# Minibinder design against a TnsA-like endonuclease subunit

The target was the TnsA-like heteromeric transposase endonuclease subunit from *Nonomuraea glycinis*.

Target sequence: MEFARRWLNYTTRLDVPWTVYDNERFTTLRRPDLTVHRFDMAGHFLDPPGRDFYAEVKKYEKQSDLKKQYEEFLVNCYAVTCHMLDTQLDKNTQFFWISWSPHSATRWQELASPTELSTACYAHPHILGGAKLTGERMNLVASRLWLLILSDKHSELMMRPEYFMHVKAQAIKDAS

Starting binder: GEELEKLVEELWEAMKEFIKVAENGDDPEKFEKLSKKVAKLLIKIMKEGDYDFDEAFLAAFRIYA

Computed backbone of the complex, before any changes:
Amino acid sequence: MEFARRWLNYTTRLDVPWTVYDNERFTTLRRPDLTVHRFDMAGHFLDPPGRDFYAEVKKYEKQSDLKKQYEEFLVNCYAVTCHMLDTQLDKNTQFFWISWSPHSATRWQELASPTELSTACYAHPHILGGAKLTGERMNLVASRLWLLILSDKHSELMMRPEYFMHVKAQAIKDAS
Amino acid sequence: GEELEKLVEELWEAMKEFIKVAENGDDPEKFEKLSKKVAKLLIKIMKEGDYDFDEAFLAAFRIYA
Repeated sequence: MEFARRWLNYTTRLDVPWTVYDNERFTTLRRPDLTVHRFDMAGHFLDPPGRDFYAEVKKYEKQSDLKKQYEEFLVNCYAVTCHMLDTQLDKNTQFFWISWSPHSATRWQELASPTELSTACYAHPHILGGAKLTGERMNLVASRLWLLILSDKHSELMMRPEYFMHVKAQAIKDAS
Repeated sequence: GEELEKLVEELWEAMKEFIKVAENGDDPEKFEKLSKKVAKLLIKIMKEGDYDFDEAFLAAFRIYA
């Protein structure tokens, strides 16, 4: 967990100030029935600012456990988003699945579809916490899902902010 | 798609080389060449994935929306 947090803070334009070990209140979201789900990390986007995110971190899990845990992740993301929408607290909240295992050969778009989300919600109805299933909200939550597959190679690719800004400036110049 | 995956793999390799050269700090000509290579791949990923720059940059580290 600490490597994932440090890598994201160092290499990406994400600010990850909280883990469940710092203060679980900052990584906790409510479902519509006011039950809670605790994420492993929380933070916000720095560029552009205005979105927060919550993340689950899975390291060296069994393949069968990862599928169930991923489906539970999807249902929790859906349920907590429903509560935020119902209470007008939604800040375009994004959700990260962070895994070290190359357990999925499937592209993220296939794993994070509204269909996969719907399937997960029907498979794990006890996690919904009173959230109602609608196609509109399935599409919305699916558009807010992020997959990160960490590997030992990521220790070789720690991009300093100055390198990031240099490449960004070059891309902006080339795109104009 | 399959094309996006290929671009991300190319970008990963280019970024690995770029970071290595940037940290050595002794080859400014290669630094700029690799910076331009990385930028071109990011633009291709932006177009192929319908990403903005930051989304495309995250995709280089296998962070997918």

All structures here were modeled, so every effect on binding is a prediction, not a measurement.

## E2F + F57Y

Binder Glu2 had no steady target contact, while Phe57, in helix 3, rested against target Met159 and Phe164. Predicted binding was essentially unchanged, and the starting binder remained the parent sequence. Tyr57 kept only target Phe164 and Phe2 stayed uninvolved, suggesting that the added hydroxyl was tolerated but offered little.

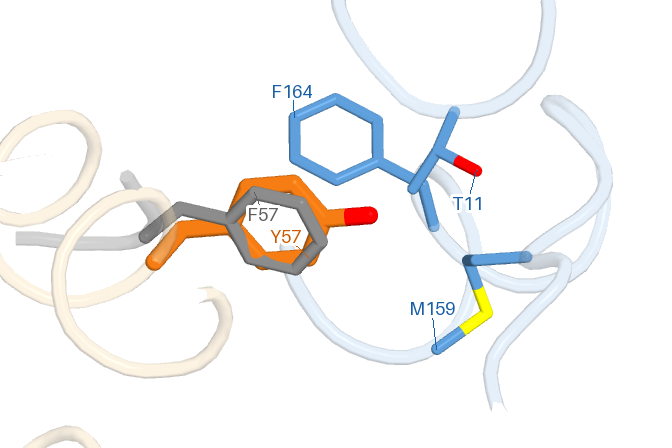
F57Y, with the old side chain gray, the new one orange, and target Thr11, Met159 and Phe164 blue. Throughout, dashed lines are the polar contacts of just the one model drawn; the description keeps to bonds found in a majority of the models.

## E5G + A22R + L42R + Y64H

Binder Ala22 and Tyr64 packed and hydrogen-bonded with target Tyr163 and Trp108, respectively. Leu42 grazed target Val167, and Glu5 had no steady partner. The variant was predicted to bind far worse and could not be placed reliably. Arginine may have been too large and charged for these sites, though no replacement was tested alone.

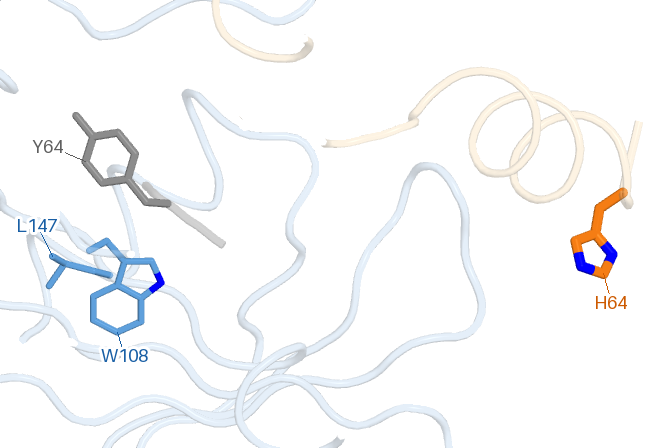
Y64H, laid onto the earlier design's pose, with target Trp108 and Leu147.

## L4K + F61L

Binder Leu4 lay outside the interface; Phe61, ending helix 3, touched target Trp7, Thr11 and Leu157 and hydrogen-bonded to His154. The predicted effect was neutral. Leu61 retained only target Trp7, but binder Phe57 gained target Thr11 and Thr12, perhaps compensating.

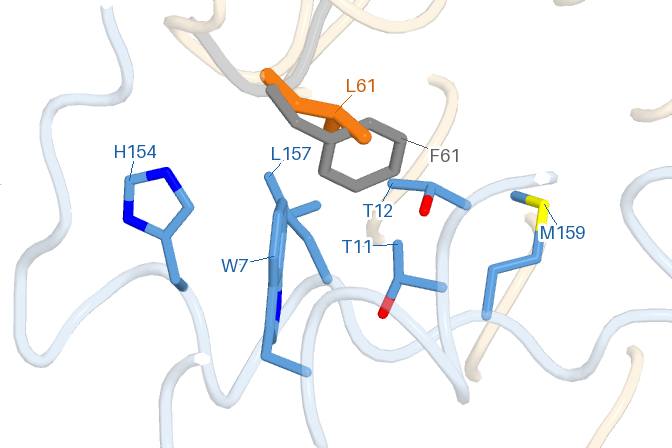
F61L with target Trp7, Thr11, His154 and Leu157.

## E2L + Y51F + I63V

Of these binder positions, only Ile63, in the tail, steadily engaged the target, at Trp7, Phe96, Trp146 and Leu148. Predicted binding stayed about level. The shorter Val63 kept target Trp146 and Leu148, so the other contacts appeared dispensable.

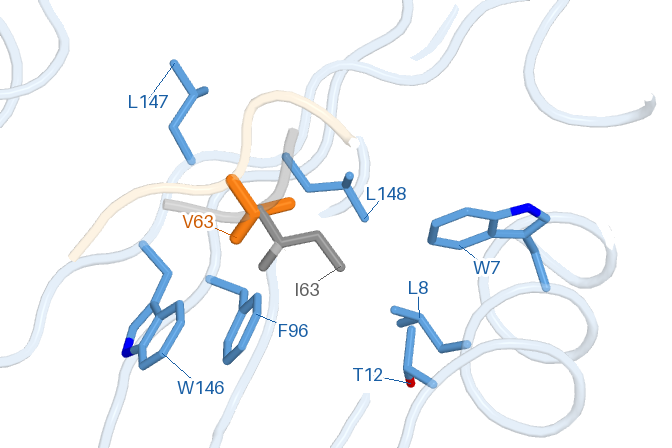
I63V with target Trp7, Phe96, Trp146 and Leu148.

## A39N + D54K + R62V + Y64K

Binder Ala39, in helix 2, sat against target Gln170 and Ala171, and Asp54 formed a salt bridge with target Lys168. Binder Arg62 and Tyr64 made backbone hydrogen bonds to a target strand. The combination was computed to be highly unfavorable, with no dependable binding geometry. Crowding at position 39 or charge reversal at 54 could have contributed.

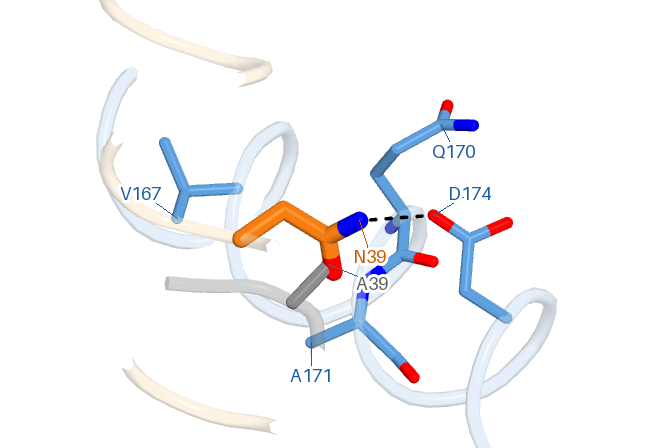
A39N with target Val167, Gln170, Ala171 and Asp174.

## F57L + A60L

In binder helix 3, Phe57 contacted target Met159 and Phe164, while Ala60 had no steady partner. The pair was predicted to strengthen binding, and this variant became the parent sequence.

The binder shifted. Leu57 met target Thr12 and Phe164, while Leu60 reached target Leu157 and made a backbone hydrogen bond to His154. Binder Asp52 gained a salt bridge with target Arg51, as Asp54 lost its own with target Lys168. Redistributing hydrophobic bulk along the helix probably seated it better.

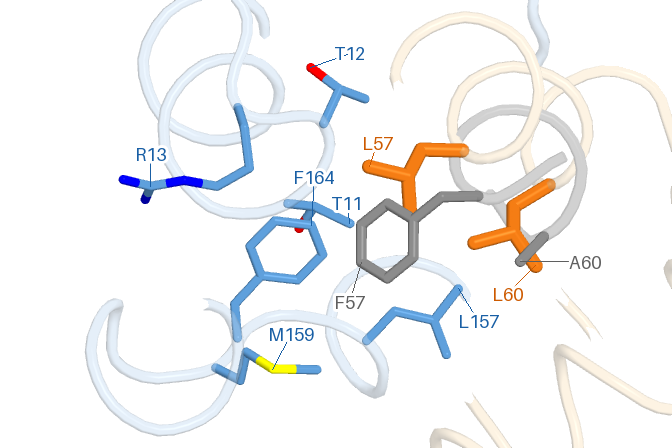
F57L + A60L with target Thr12, Leu157, Met159 and Phe164.

## E23F + S35T + D54K

Binder Glu23 and Ser35 only brushed the target's last helix. Asp54 now lay against target Leu14, Phe45 and Asp47, hydrogen-bonding to the nearby backbone. Predicted binding was much weaker, and no trustworthy complex emerged. Although lysine should complement target Asp47 in charge, its length may have fitted this partly hydrophobic site poorly.

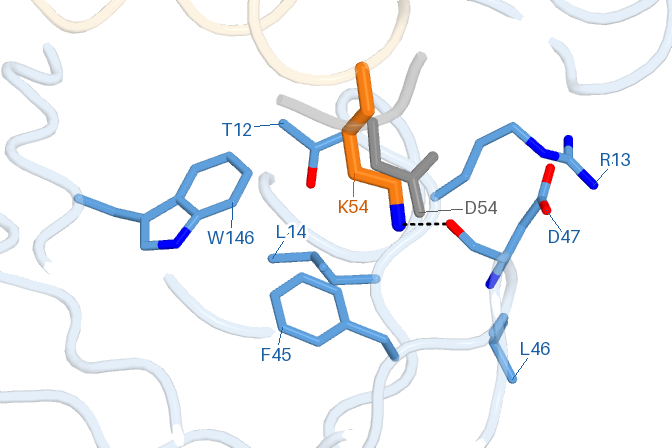
D54K with target Leu14, Phe45, Leu46 and Asp47.

## W12N + S35Q + K36Y + L57F

Binder Trp12, in helix 1, covered target Lys153, His154 and Leu157. Ser35 skimmed target Gln170, Lys36 packed against it, and Leu57 touched target Thr12 and Phe164. The predicted effect was strongly negative, leaving the binder's placement uncertain. Losing tryptophan's broad surface was a plausible cause, as was restoring phenylalanine beside binder Leu60.

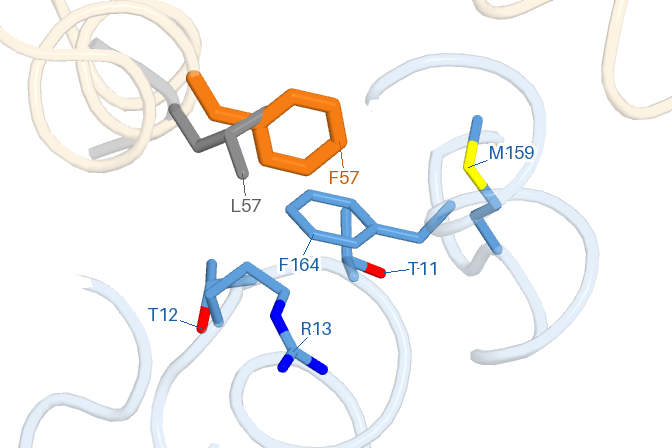
L57F with target Thr11, Thr12, Met159 and Phe164.

## E23D + F31Y + F61L + I63N

Binder Glu23 lightly touched target Tyr163, and Phe31 leaned on target His166. Phe61 contacted target Trp7, Thr11, Leu148 and His154, while Ile63 grazed target Ile149 and His154. The variant was predicted to bind better and became the parent sequence.

Asp23 formed a salt bridge with target Arg160 and hydrogen bonds with Tyr163, and Tyr31 stayed on target His166. Leu61 packed along the target's Leu148–Leu150 strand, and Asn63 reached target Trp108. The shorter acid may have positioned its charge better, but its contribution was not isolated.

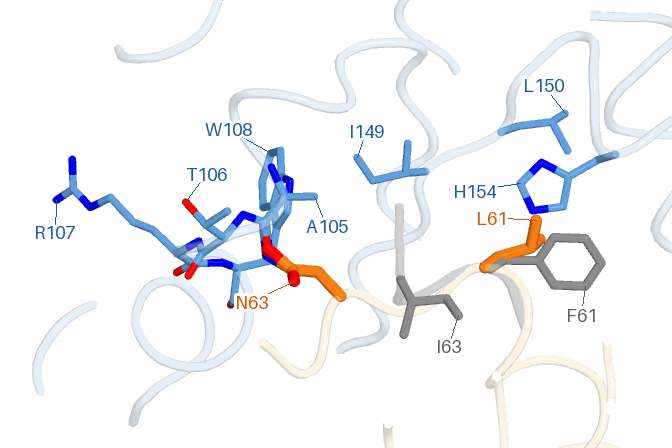
F61L + I63N with target Trp108, Ile149, Leu150 and His154.

## I19T + E32A + A39E + L60G

Binder Ile19 and Leu60 both touched target Leu157, Glu32 hydrogen-bonded to target His166, and Ala39 faced target Gln170 and Ala171. These replacements were predicted to weaken binding greatly, and no reliable arrangement was found. Threonine and glycine probably removed useful hydrophobic packing, while glutamate may have crowded position 39.

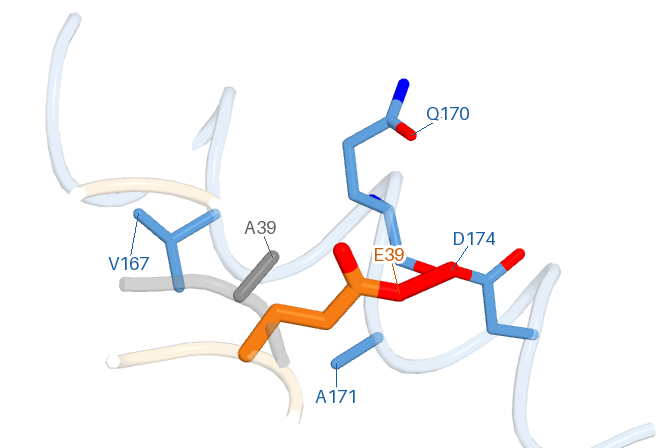
A39E with target Val167, Gln170, Ala171 and Asp174.

## A22V + F53Y

Binder Ala22 nestled against target Tyr163, and Phe53 contacted target Asp47, Phe164 and Lys168. The variant was predicted to bind worse. Binder Val22 and Asp23 both lost their backbone hydrogen bonds to target Tyr163, and Tyr53 kept only target Lys168. Extra bulk at either position may have disturbed a close fit.

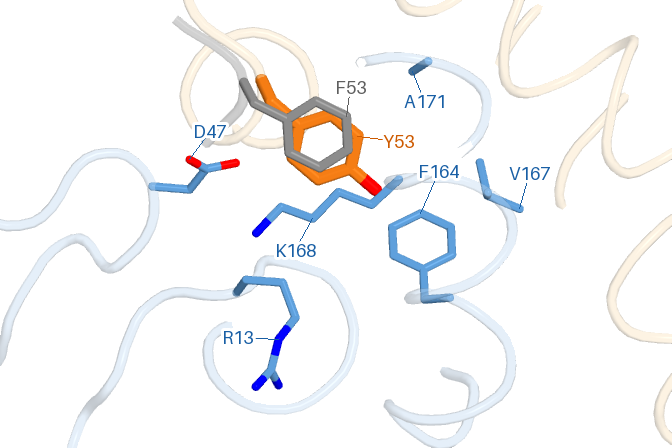
F53Y with target Asp47, Phe164, Val167 and Lys168.

## F18W + E32T + D54R + L61K

Binder Phe18 packed against target Met159, Tyr163 and Val167, and Glu32 hydrogen-bonded to target His166. Asp54 adjoined target Leu14 and Phe45, while Leu61 met target Trp7 and Leu148. The set was computed to be very unfavorable, giving no credible placement. Long, positive side chains at 54 and 61 likely suited their hydrophobic neighbors poorly.

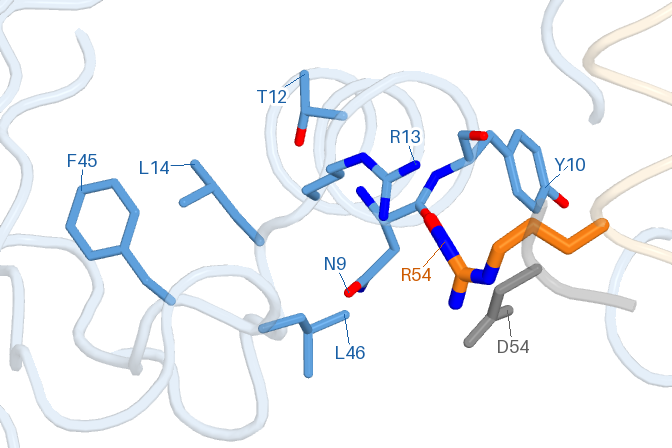
D54R with target Thr12, Arg13, Leu14 and Phe45.

## Y31F + D52E + E55Q + L58A

Binder Tyr31 touched target His166, while Asp52 and Glu55 formed salt bridges with target Arg51. Leu58 sat among target Thr12, Leu14, Phe45, Phe96 and Trp146. Predicted binding was far weaker, and the new contacts could not be established. Alanine probably underfilled that aromatic pocket, while glutamine removed a complementary charge.

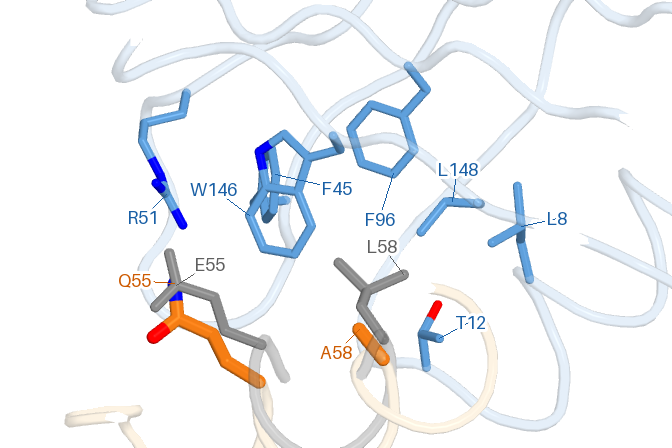
L58A + E55Q with target Phe45, Arg51, Phe96 and Trp146.

## S35V + R62I

Binder Ser35, in helix 2, scarcely reached target His166, Val167 and Gln170. Arg62, in the tail, lay on target Trp146 and hydrogen-bonded to the Leu145 backbone. The predicted effect was positive, and both replacements entered the parent sequence.

Val35 packed against target His166 and Gln170, and Ile62 kept target Trp146 without the hydrogen bond. Binder Tyr31 took over from Glu32 in hydrogen-bonding to target His166. Compact nonpolar side chains may have matched one or both surfaces better.

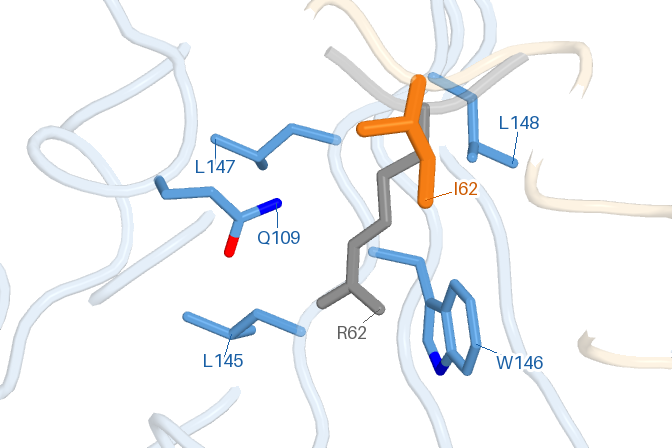
R62I with target Leu145, Trp146 and Leu147.

## N24S + A65P

Binder Asn24 had no steady partner, and the terminal Ala65 just brushed target Arg107. Predicted binding hardly changed, so the parent sequence stood. Neither new residue engaged the target. Binder Asp23 lost its salt bridge with target Arg160, suggesting that this bridge was not essential.

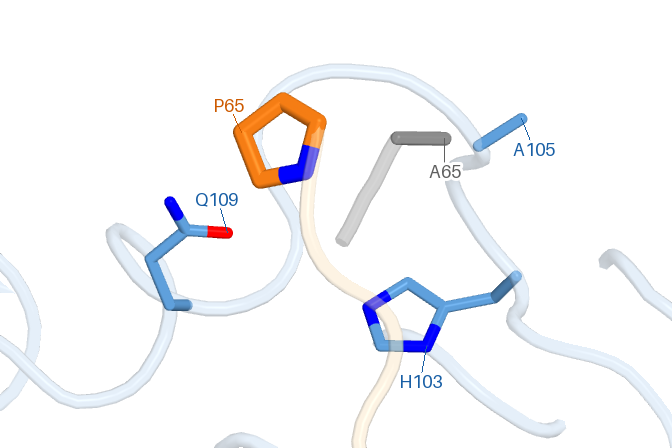
A65P with target His103, Ala105 and Gln109.

## Y31V + D54V + L61A

Binder Tyr31 hydrogen-bonded to target His166, Asp54 bonded to the target backbone beside the like-charged Asp47, and Leu61 lay against target Trp7, His154 and the Leu148–Leu150 strand. Predicted binding was stronger, and all three replacements were kept.

Val31 left the interface, and binder Glu32 regained its bond to target His166. Val54 packed against target Leu14, Phe45 and Asp47. Ala61 retained target Trp7, Leu148 and a backbone hydrogen bond with Ile149. Relief of charge repulsion at 54 may have outweighed the lost contacts, though D54V was never tested alone.

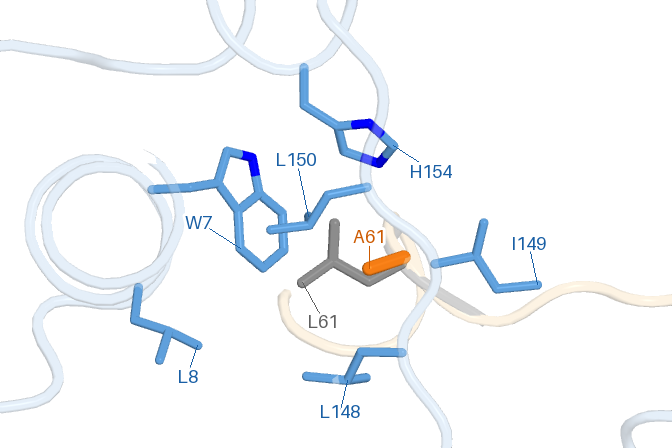
L61A with target Trp7, Leu148, Ile149 and His154.

## The resulting binder

This last variant was the best overall and was predicted to bind far better than the start. It carried E23D + F31V + S35V + D54V + F57L + A60L + F61A + R62I + I63N.

Final sequence: GEELEKLVEELWEAMKEFIKVADNGDDPEKVEKLVKKVAKLLIKIMKEGDYDFVEALLALAINYA

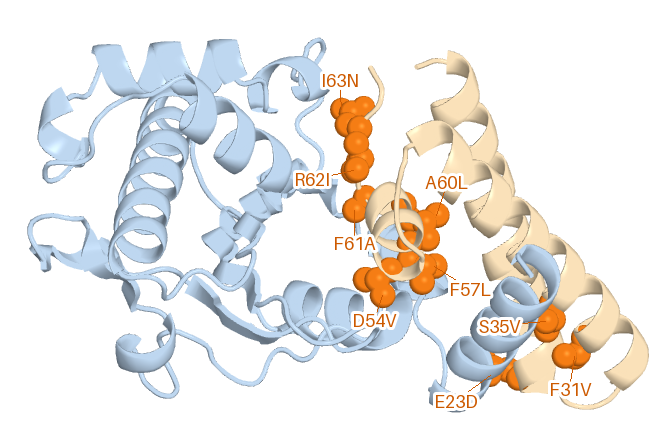
The final complex, with the target pale blue, the binder pale orange and side chains that differ from the start as orange spheres.

## What this target wants

The predictions favored a hydrophobic interface with polar partners around it, although grouped replacements left individual preferences tentative. In binder helix 3, they favored leucines at 57, 58 and 60, facing target Phe164, Trp146 and Leu157, respectively. Valine suited position 54, and acids at 52 and 55 complemented target Arg51. Alanine sufficed at 61, where the backbone bonded to target Ile149.

In binder helix 1, the favored design kept large hydrophobic residues at 12, 15, 18 and 19, with small Ala22 and acidic Asp23 beside target Tyr163. Binder Glu32, Val35, Ala39 and Phe53 lined the target's His166–Ala171 stretch, and Ile62 covered target Trp146.

The predictions disfavored combinations that put positive charge at binder position 54 or 61, enlarged Ala22 or Ala39, replaced Tyr64 with histidine or lysine, or stripped hydrophobic bulk from 12, 19, 58 or 60.